The target is a bacterial VapC family toxin from a type II toxin-antitoxin system. Its binding site is a largely helical surface, where aliphatic and aromatic side chains lie alongside charged loop residues.

Target sequence: MKGKMPGTYLLDTAPLIYLMSNEDSVPSAVRRELADPGSEVFYSQISLWEIQIKYQLGKLPMSDEPAVVLPRELARYGFTKLDLTDAGIFGLSRLPSVHRDPFDRLLIVQAKLTGSTLVSPDKIFSKYPITIFW

Starting design, a helical minibinder of 89 residues: QQLSESEIELELSLSTFFRDLFFYLTDGGDGDGSGFADDEDFEEALEAVIEFMDFLAENIEDETLRRMINAEKREFEAMLEAARRRRRQ

Co-folded model of the target and the binder:
Amino acid sequence: MKGKMPGTYLLDTAPLIYLMSNEDSVPSAVRRELADPGSEVFYSQISLWEIQIKYQLGKLPMSDEPAVVLPRELARYGFTKLDLTDAGIFGLSRLPSVHRDPFDRLLIVQAKLTGSTLVSPDKIFSKYPITIFW
Amino acid sequence: QQLSESEIELELSLSTFFRDLFFYLTDGGDGDGSGFADDEDFEEALEAVIEFMDFLAENIEDETLRRMINAEKREFEAMLEAARRRRRQ
Repeated sequence: MKGKMPGTYLLDTAPLIYLMSNEDSVPSAVRRELADPGSEVFYSQISLWEIQIKYQLGKLPMSDEPAVVLPRELARYGFTKLDLTDAGIFGLSRLPSVHRDPFDRLLIVQAKLTGSTLVSPDKIFSKYPITIFW
Repeated sequence: QQLSESEIELELSLSTFFRDLFFYLTDGGDGDGSGFADDEDFEEALEAVIEFMDFLAENIEDETLRRMINAEKREFEAMLEAARRRRRQ
């Protein structure tokens, strides 16, 4: 394998959930790229909060509490956590008003700040100046 | 001290963000269009937003931003206390 530059990816919340519960919902080409040892794959603290809150409210079924499932599965995949920073929050005020999902908006800012390709099936993200992979 | 125009814009963005988060968590326009499911869901959503604000405040280095987040948190805490008192009566 030589001559391919490493890919830098940030997972949207839905693909993260799919990988842990129903990975066949993730296209095989995407799964291969995320498994490539040359790829750097991030997940966001924001996605952890979205999962936890939805679970607490009974809107996200899981086999066990997020605090049990997430650390185990994220370690198994070897994904790197991307922490929220001051810049991530400041960036909210500079984001176009395309849609209002607060978790999506924070993820978009994080993708911009890190130069990451956002891994998501959602076409709404293509309306932002970020790179999408699905 | 006076807030700059950019700080006022940031404060409004944060206020809007947390209100949007609250509505997102309460199914305010999701599903069958019922709005709020019941008083327990309302209180649980408030508690979740407050916990998230605490998380943000713990991870923020900028003092002005932290103060803005904590000011928003106090408003949500007041709403939660009011809801809890109403339920006890």

All complexes described here are models, and the binding outcomes are predicted from them rather than measured. Each mutant carries edits to the binder and is compared with the reference, the best design up to that point.

## Mutant 1: position 56

Leu56 to Met, in helix 2, gives a large predicted gain in affinity. The leucine only grazes target Leu84 and Ile89, whereas methionine packs against both, and binder Phe55 now reaches target Leu84 too. The longer, more flexible side chain probably fills this hydrophobic patch better. This mutant becomes the reference.

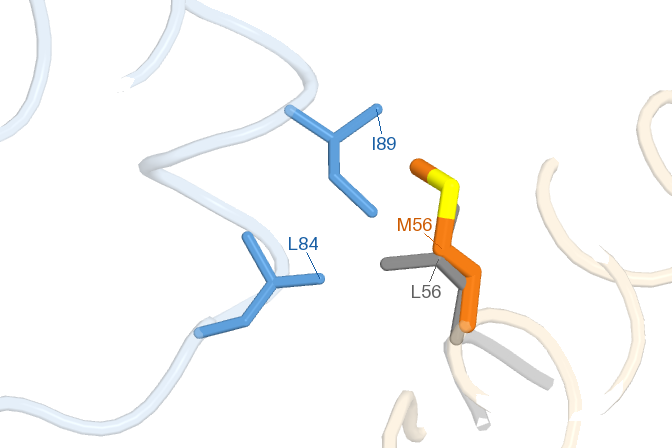
Leu56 to Met beside target Leu84 and Ile89, with the old side chain gray, the new one orange and target residues blue. Each close-up shows one of several predicted models, with close polar atoms joined by dashes; the discussion ignores those that don't recur across predictions.

## Mutant 2: positions 52 and 55

Phe52 to Trp with Phe55 to Val is expected to reduce affinity greatly. In the reference, Phe52 lies against target Ile46, Trp49 and Leu106, and Phe55 against target Gln45, Trp49 and Leu84. The mutant cannot be placed reliably on the target. Crowding by tryptophan and lost coverage with valine are both plausible causes, and neither edit is kept.

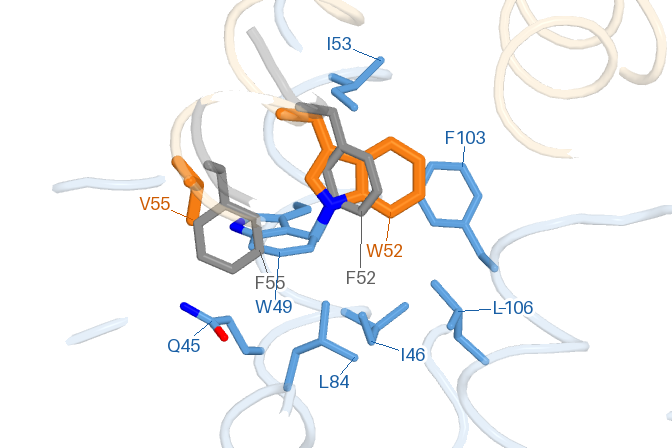
Phe52 to Trp and Phe55 to Val, with target Gln45, Ile46, Trp49, Leu84 and Leu106.

## Mutant 3: position 17

Phe17 to Leu, in helix 1, brings a predicted loss. The ring spans target Leu92, Pro102 and Leu106, while leucine keeps the first two and misses Leu106. Reach therefore seems to matter here as well as hydrophobicity, and Phe17 stays.

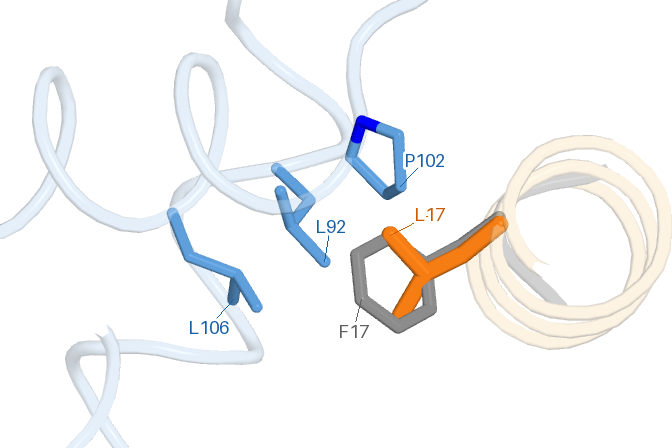
Phe17 to Leu among target Leu92, Pro102 and Leu106.

## Mutant 4: positions 24 and 44

Tyr24 to Lys and Glu44 to Lys together are expected to reduce affinity. The tyrosine, in helix 1, hydrogen-bonds to target Glu50 and Lys54 and rests against target Lys54, Asp101, Pro102 and Phe103. Lysine trades the hydrogen bonds for a salt bridge to Asp101 and brings its positive charge near Lys54. Binder position 44, in helix 2, only brushes target Leu57 in either form. The cost cannot be assigned to one edit, and the reference stands.

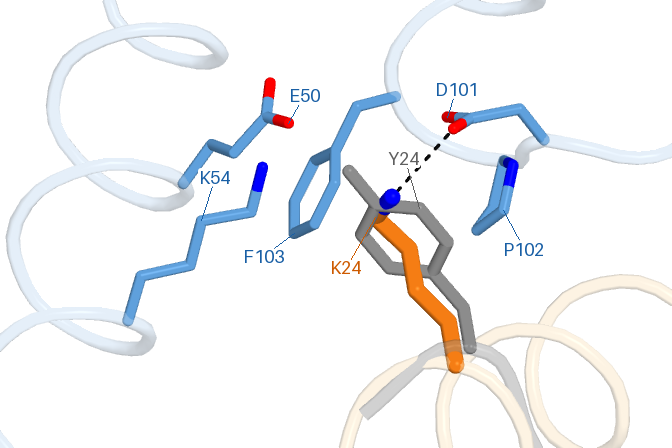
Tyr24 to Lys with target Glu50, Lys54, Asp101, Pro102 and Phe103.

## Mutant 5: positions 24, 44 and 62

Combining Tyr24 to Lys, Glu44 to Lys and Asp62 to Val also gives a predicted loss. Lys24 again pairs with target Asp101 while lying close to target Lys54, and Lys44 now rests on target Leu57. In the binder's loop, Val62 preserves the backbone hydrogen bond to target Asp86 and the contact with target Phe90, and adds packing on Asp86. Binder Phe52 loses target Leu106. Valine does not rescue the two lysines, so the mutant is set aside.

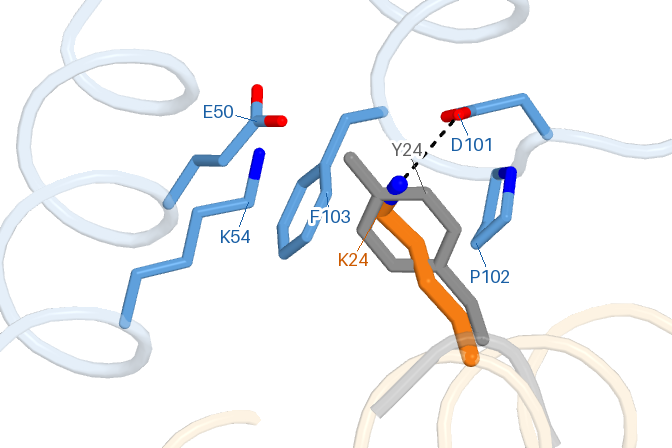
Tyr24 to Lys in mutant 5, near target Glu50, Lys54 and Asp101.

## Mutant 6: positions 6 and 48

Ser6 to Glu with Ala48 to Ile is expected to enhance affinity. Position 6 makes no lasting contact before or after, while position 48, in helix 2, meets target Ile53 in both forms. The bulkier isoleucine may cover that nonpolar surface more fully, though its effect is not isolated. Binder Tyr24 and Leu25 stop packing against target Lys54 and Leu57, respectively. Both edits pass into the reference.

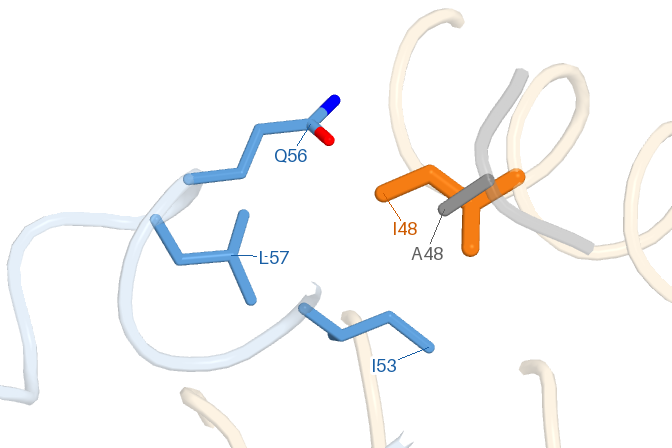
Ala48 to Ile beside target Ile53, Gln56 and Leu57.

## Mutant 7: positions 9, 13 and 24

Glu9 to Arg, Ser13 to Ala and Tyr24 to Lys, all in helix 1, yield a predicted gain. Position 9 remains at the fringe of target Ser93. Ala13 keeps the serine's contact with Ser93 and adds target Leu92, a suitable partner for a methyl group. Lys24 exchanges a hydrogen bond to target Glu50 for the salt bridge to target Asp101, still lying along target Pro102 and Phe103.

Unlike in mutants 4 and 5, the lysine shows no close approach to target Lys54. Its value may depend on its surroundings, or the accompanying edits may supply the gain. All three are carried forward.

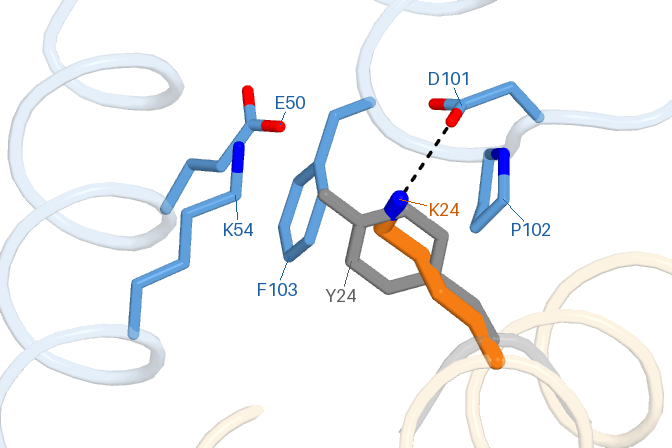
Tyr24 to Lys in mutant 7, with target Glu50, Lys54, Asp101, Pro102 and Phe103.

## Mutant 8: position 52

For Phe52 to Tyr, the predicted loss is large. Phenylalanine sits among target Ile46, Trp49, Phe103 and Leu106, and tyrosine retains only Trp49. The added hydroxyl probably finds neither room nor a hydrogen-bond partner in this nonpolar pocket. The reference keeps Phe52.

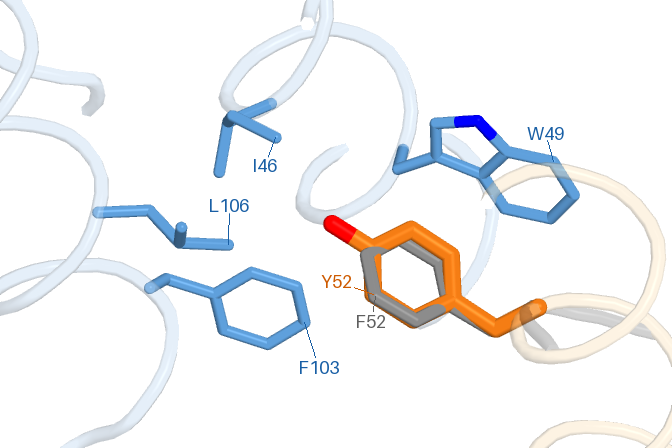
Phe52 to Tyr among target Ile46, Trp49, Phe103 and Leu106.

## Mutant 9: positions 65, 70 and 76

Leu65 to Ile, Asn70 to Leu and Phe76 to Tyr, in helix 3, leave predicted affinity about the same. Ile65 holds target Phe90 but lets go of target Ile89, which binder Leu10, Leu14 and Ile60 now contact, perhaps in compensation. Positions 70 and 76 have no steady partner on the target in either design. The edits are not retained.

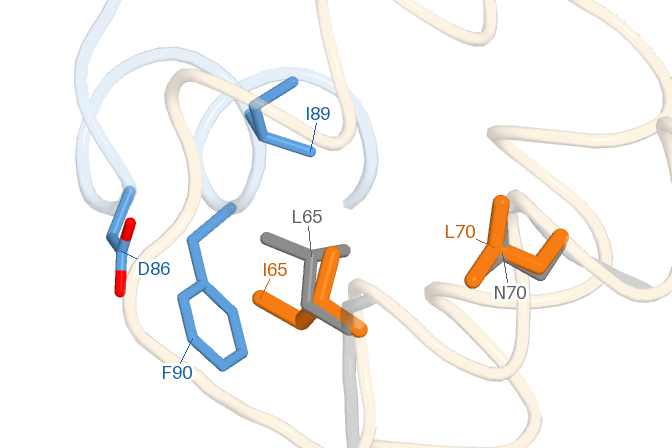
Leu65 to Ile and Asn70 to Leu, with target Asp86, Ile89 and Phe90.

## Mutant 10: position 21

Leu21 to Ala is expected to reduce affinity sharply. From helix 1, leucine covers target Pro102 and Phe103, whereas alanine scarcely reaches Pro102. Binder Lys24 also loses Pro102, and binder Phe52 loses target Leu106. New contacts from binder Asp20, Lys24 and Leu25 apparently cannot make up for the missing hydrophobic bulk, so Leu21 remains.

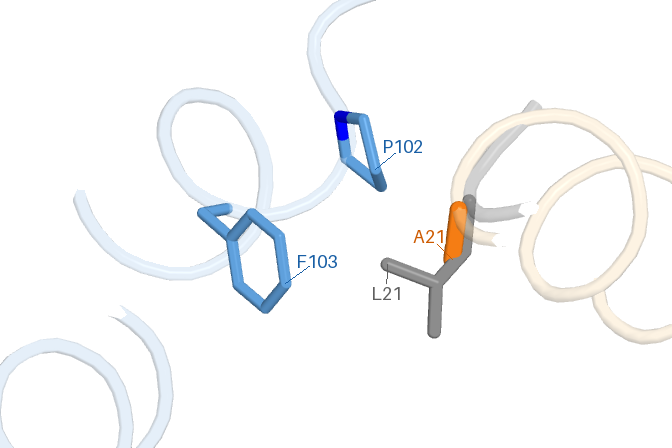
Leu21 to Ala beside target Pro102 and Phe103.

## Mutant 11: positions 17, 20 and 48

Phe17 to Arg, Asp20 to Asn and Ile48 to Leu produce a large predicted loss. No dependable complex emerges, so only the old contacts offer clues. Arginine would put a charge in the hydrophobic site of Phe17, asparagine cannot keep the salt bridge to target Arg100, and leucine changes the shape presented to target Ile53 and Leu57. Any of these may contribute, and all are discarded.

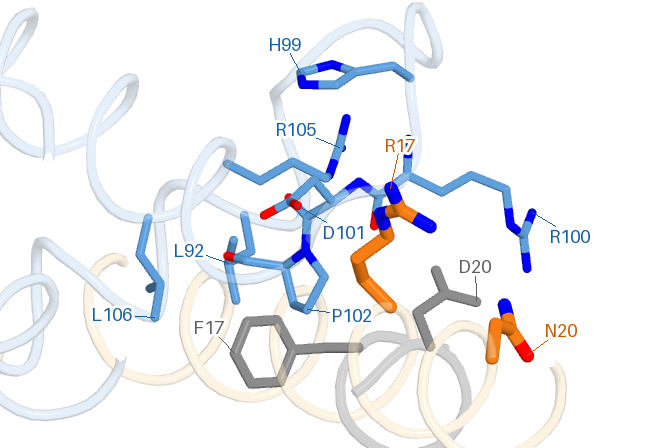
Phe17 to Arg and Asp20 to Asn, laid onto the reference pose near target Leu92, Arg100, Pro102 and Leu106.

## Mutant 12: position 61

Glu61 to Gln is expected to have little effect on affinity. Both residues make a backbone hydrogen bond to target Asp86, which plausibly explains why the charge at this loop position matters little. The reference is unchanged.

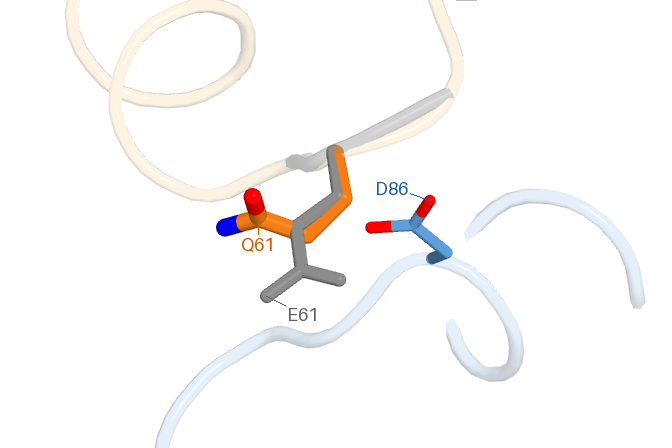
Glu61 to Gln beside target Asp86.

## Mutant 13: positions 10 and 17

With Leu10 to Ala and Phe17 to Tyr, predicted affinity stays roughly level. Tyrosine preserves the ring's contacts with target Leu92, Pro102 and Leu106 and adds a hydrogen bond to the Pro102 backbone. Ala10 keeps target Phe90 but loses target Ser93, and several contacts shift elsewhere. The edits may each be neutral or may offset one another, and neither is adopted.

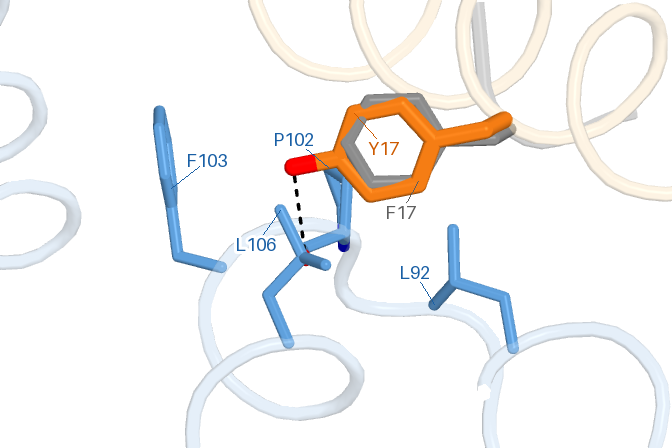
Phe17 to Tyr among target Leu92, Pro102, Phe103 and Leu106.

## Mutant 14: positions 14 and 17

Leu14 to Glu with Phe17 to Met is expected to reduce affinity greatly. The modeled binder finds no convincing placement. Leu14 only skims target Ile89, but glutamate would bring a charge near that nonpolar residue, while methionine removes the ring that spans target Leu92, Pro102 and Leu106. Either could be responsible, and the reference stands.

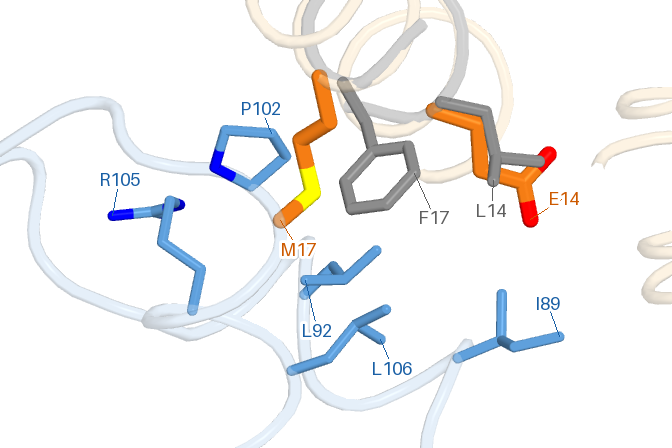
Leu14 to Glu and Phe17 to Met, laid onto the reference pose near target Ile89, Leu92, Pro102 and Leu106.

## Mutant 15: positions 21, 51 and 62

Leu21 to Arg, Glu51 to Pro and Asp62 to Pro lead to a large predicted loss. The complex is too uncertain to show new contacts. Arginine would place a charge against target Pro102 and Phe103. Proline, which lacks an amide hydrogen, could disturb helix 2 near target Trp49 and the loop's backbone bond to target Asp86. These possibilities cannot be separated, and no edit is kept.

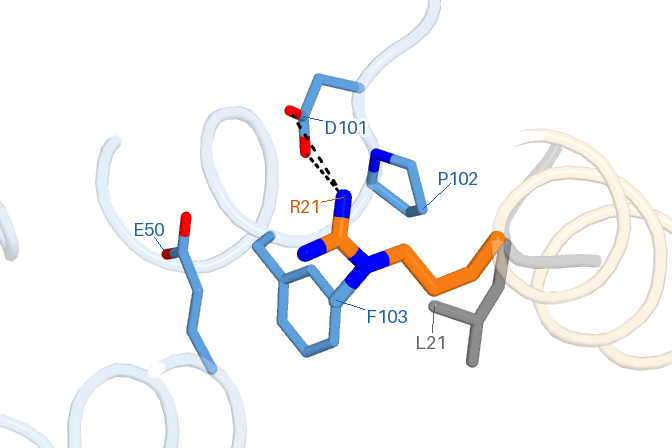
Leu21 to Arg with target Glu50, Asp101, Pro102 and Phe103.

## Mutant 16: position 10

Leu10 to Ile makes no appreciable difference to predicted affinity. Isoleucine still meets target Phe90, though no longer target Ser93, and binder Phe52 loses target Leu106. As in mutant 13, these lost contacts seem dispensable. The reference retains Leu10.

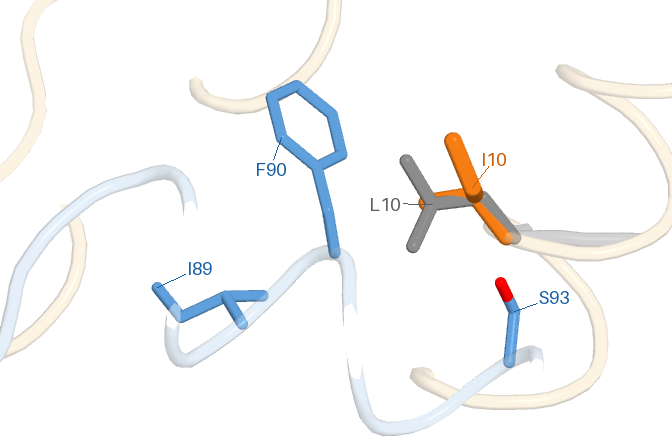
Leu10 to Ile beside target Ile89, Phe90 and Ser93.

## The resulting design

The best design is mutant 7, which accumulates Ser6 to Glu, Glu9 to Arg, Ser13 to Ala, Tyr24 to Lys, Ala48 to Ile and Leu56 to Met. Its interface is modeled with confidence, and its predicted gain over the start is large.

Final sequence: QQLSEEEIRLELALSTFFRDLFFKLTDGGDGDGSGFADDEDFEEALEIVIEFMDFMAENIEDETLRRMINAEKREFEAMLEAARRRRRQ

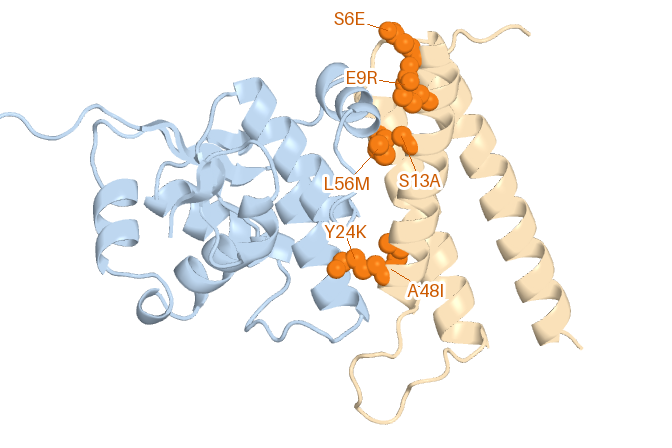
The whole final complex, with the target pale blue, the binder pale orange and side chains that differ from the start as orange spheres.

## What the target asks of a binder

The predictions favor a closely fitted hydrophobic interface, with the clearest evidence at four binder positions. Phe52 suits the pocket around target Ile46 and Trp49, Leu21 covers target Pro102 and Phe103, and Met56 reaches target Leu84 and Ile89. Position 17 does best with an aromatic ring spanning target Leu92, Pro102 and Leu106.

Around this core, the favored design has binder Ile48 on target Ile53 and Leu57, a small Ala13 against target Leu92, salt bridges from binder Asp20 and Lys24 to target Arg100 and Asp101, and backbone hydrogen bonds from the loop to target Asp86. None of these features is tested alone. Conservative edits at binder positions 10, 61 and 65 appear tolerated.

The predictions argue against a hydroxyl at binder position 52 and smaller side chains at 17 or 21. Less certainly, since the edits come in groups, they also disfavor charges at 14, 17 or 21 and prolines in the contacting helix or loop.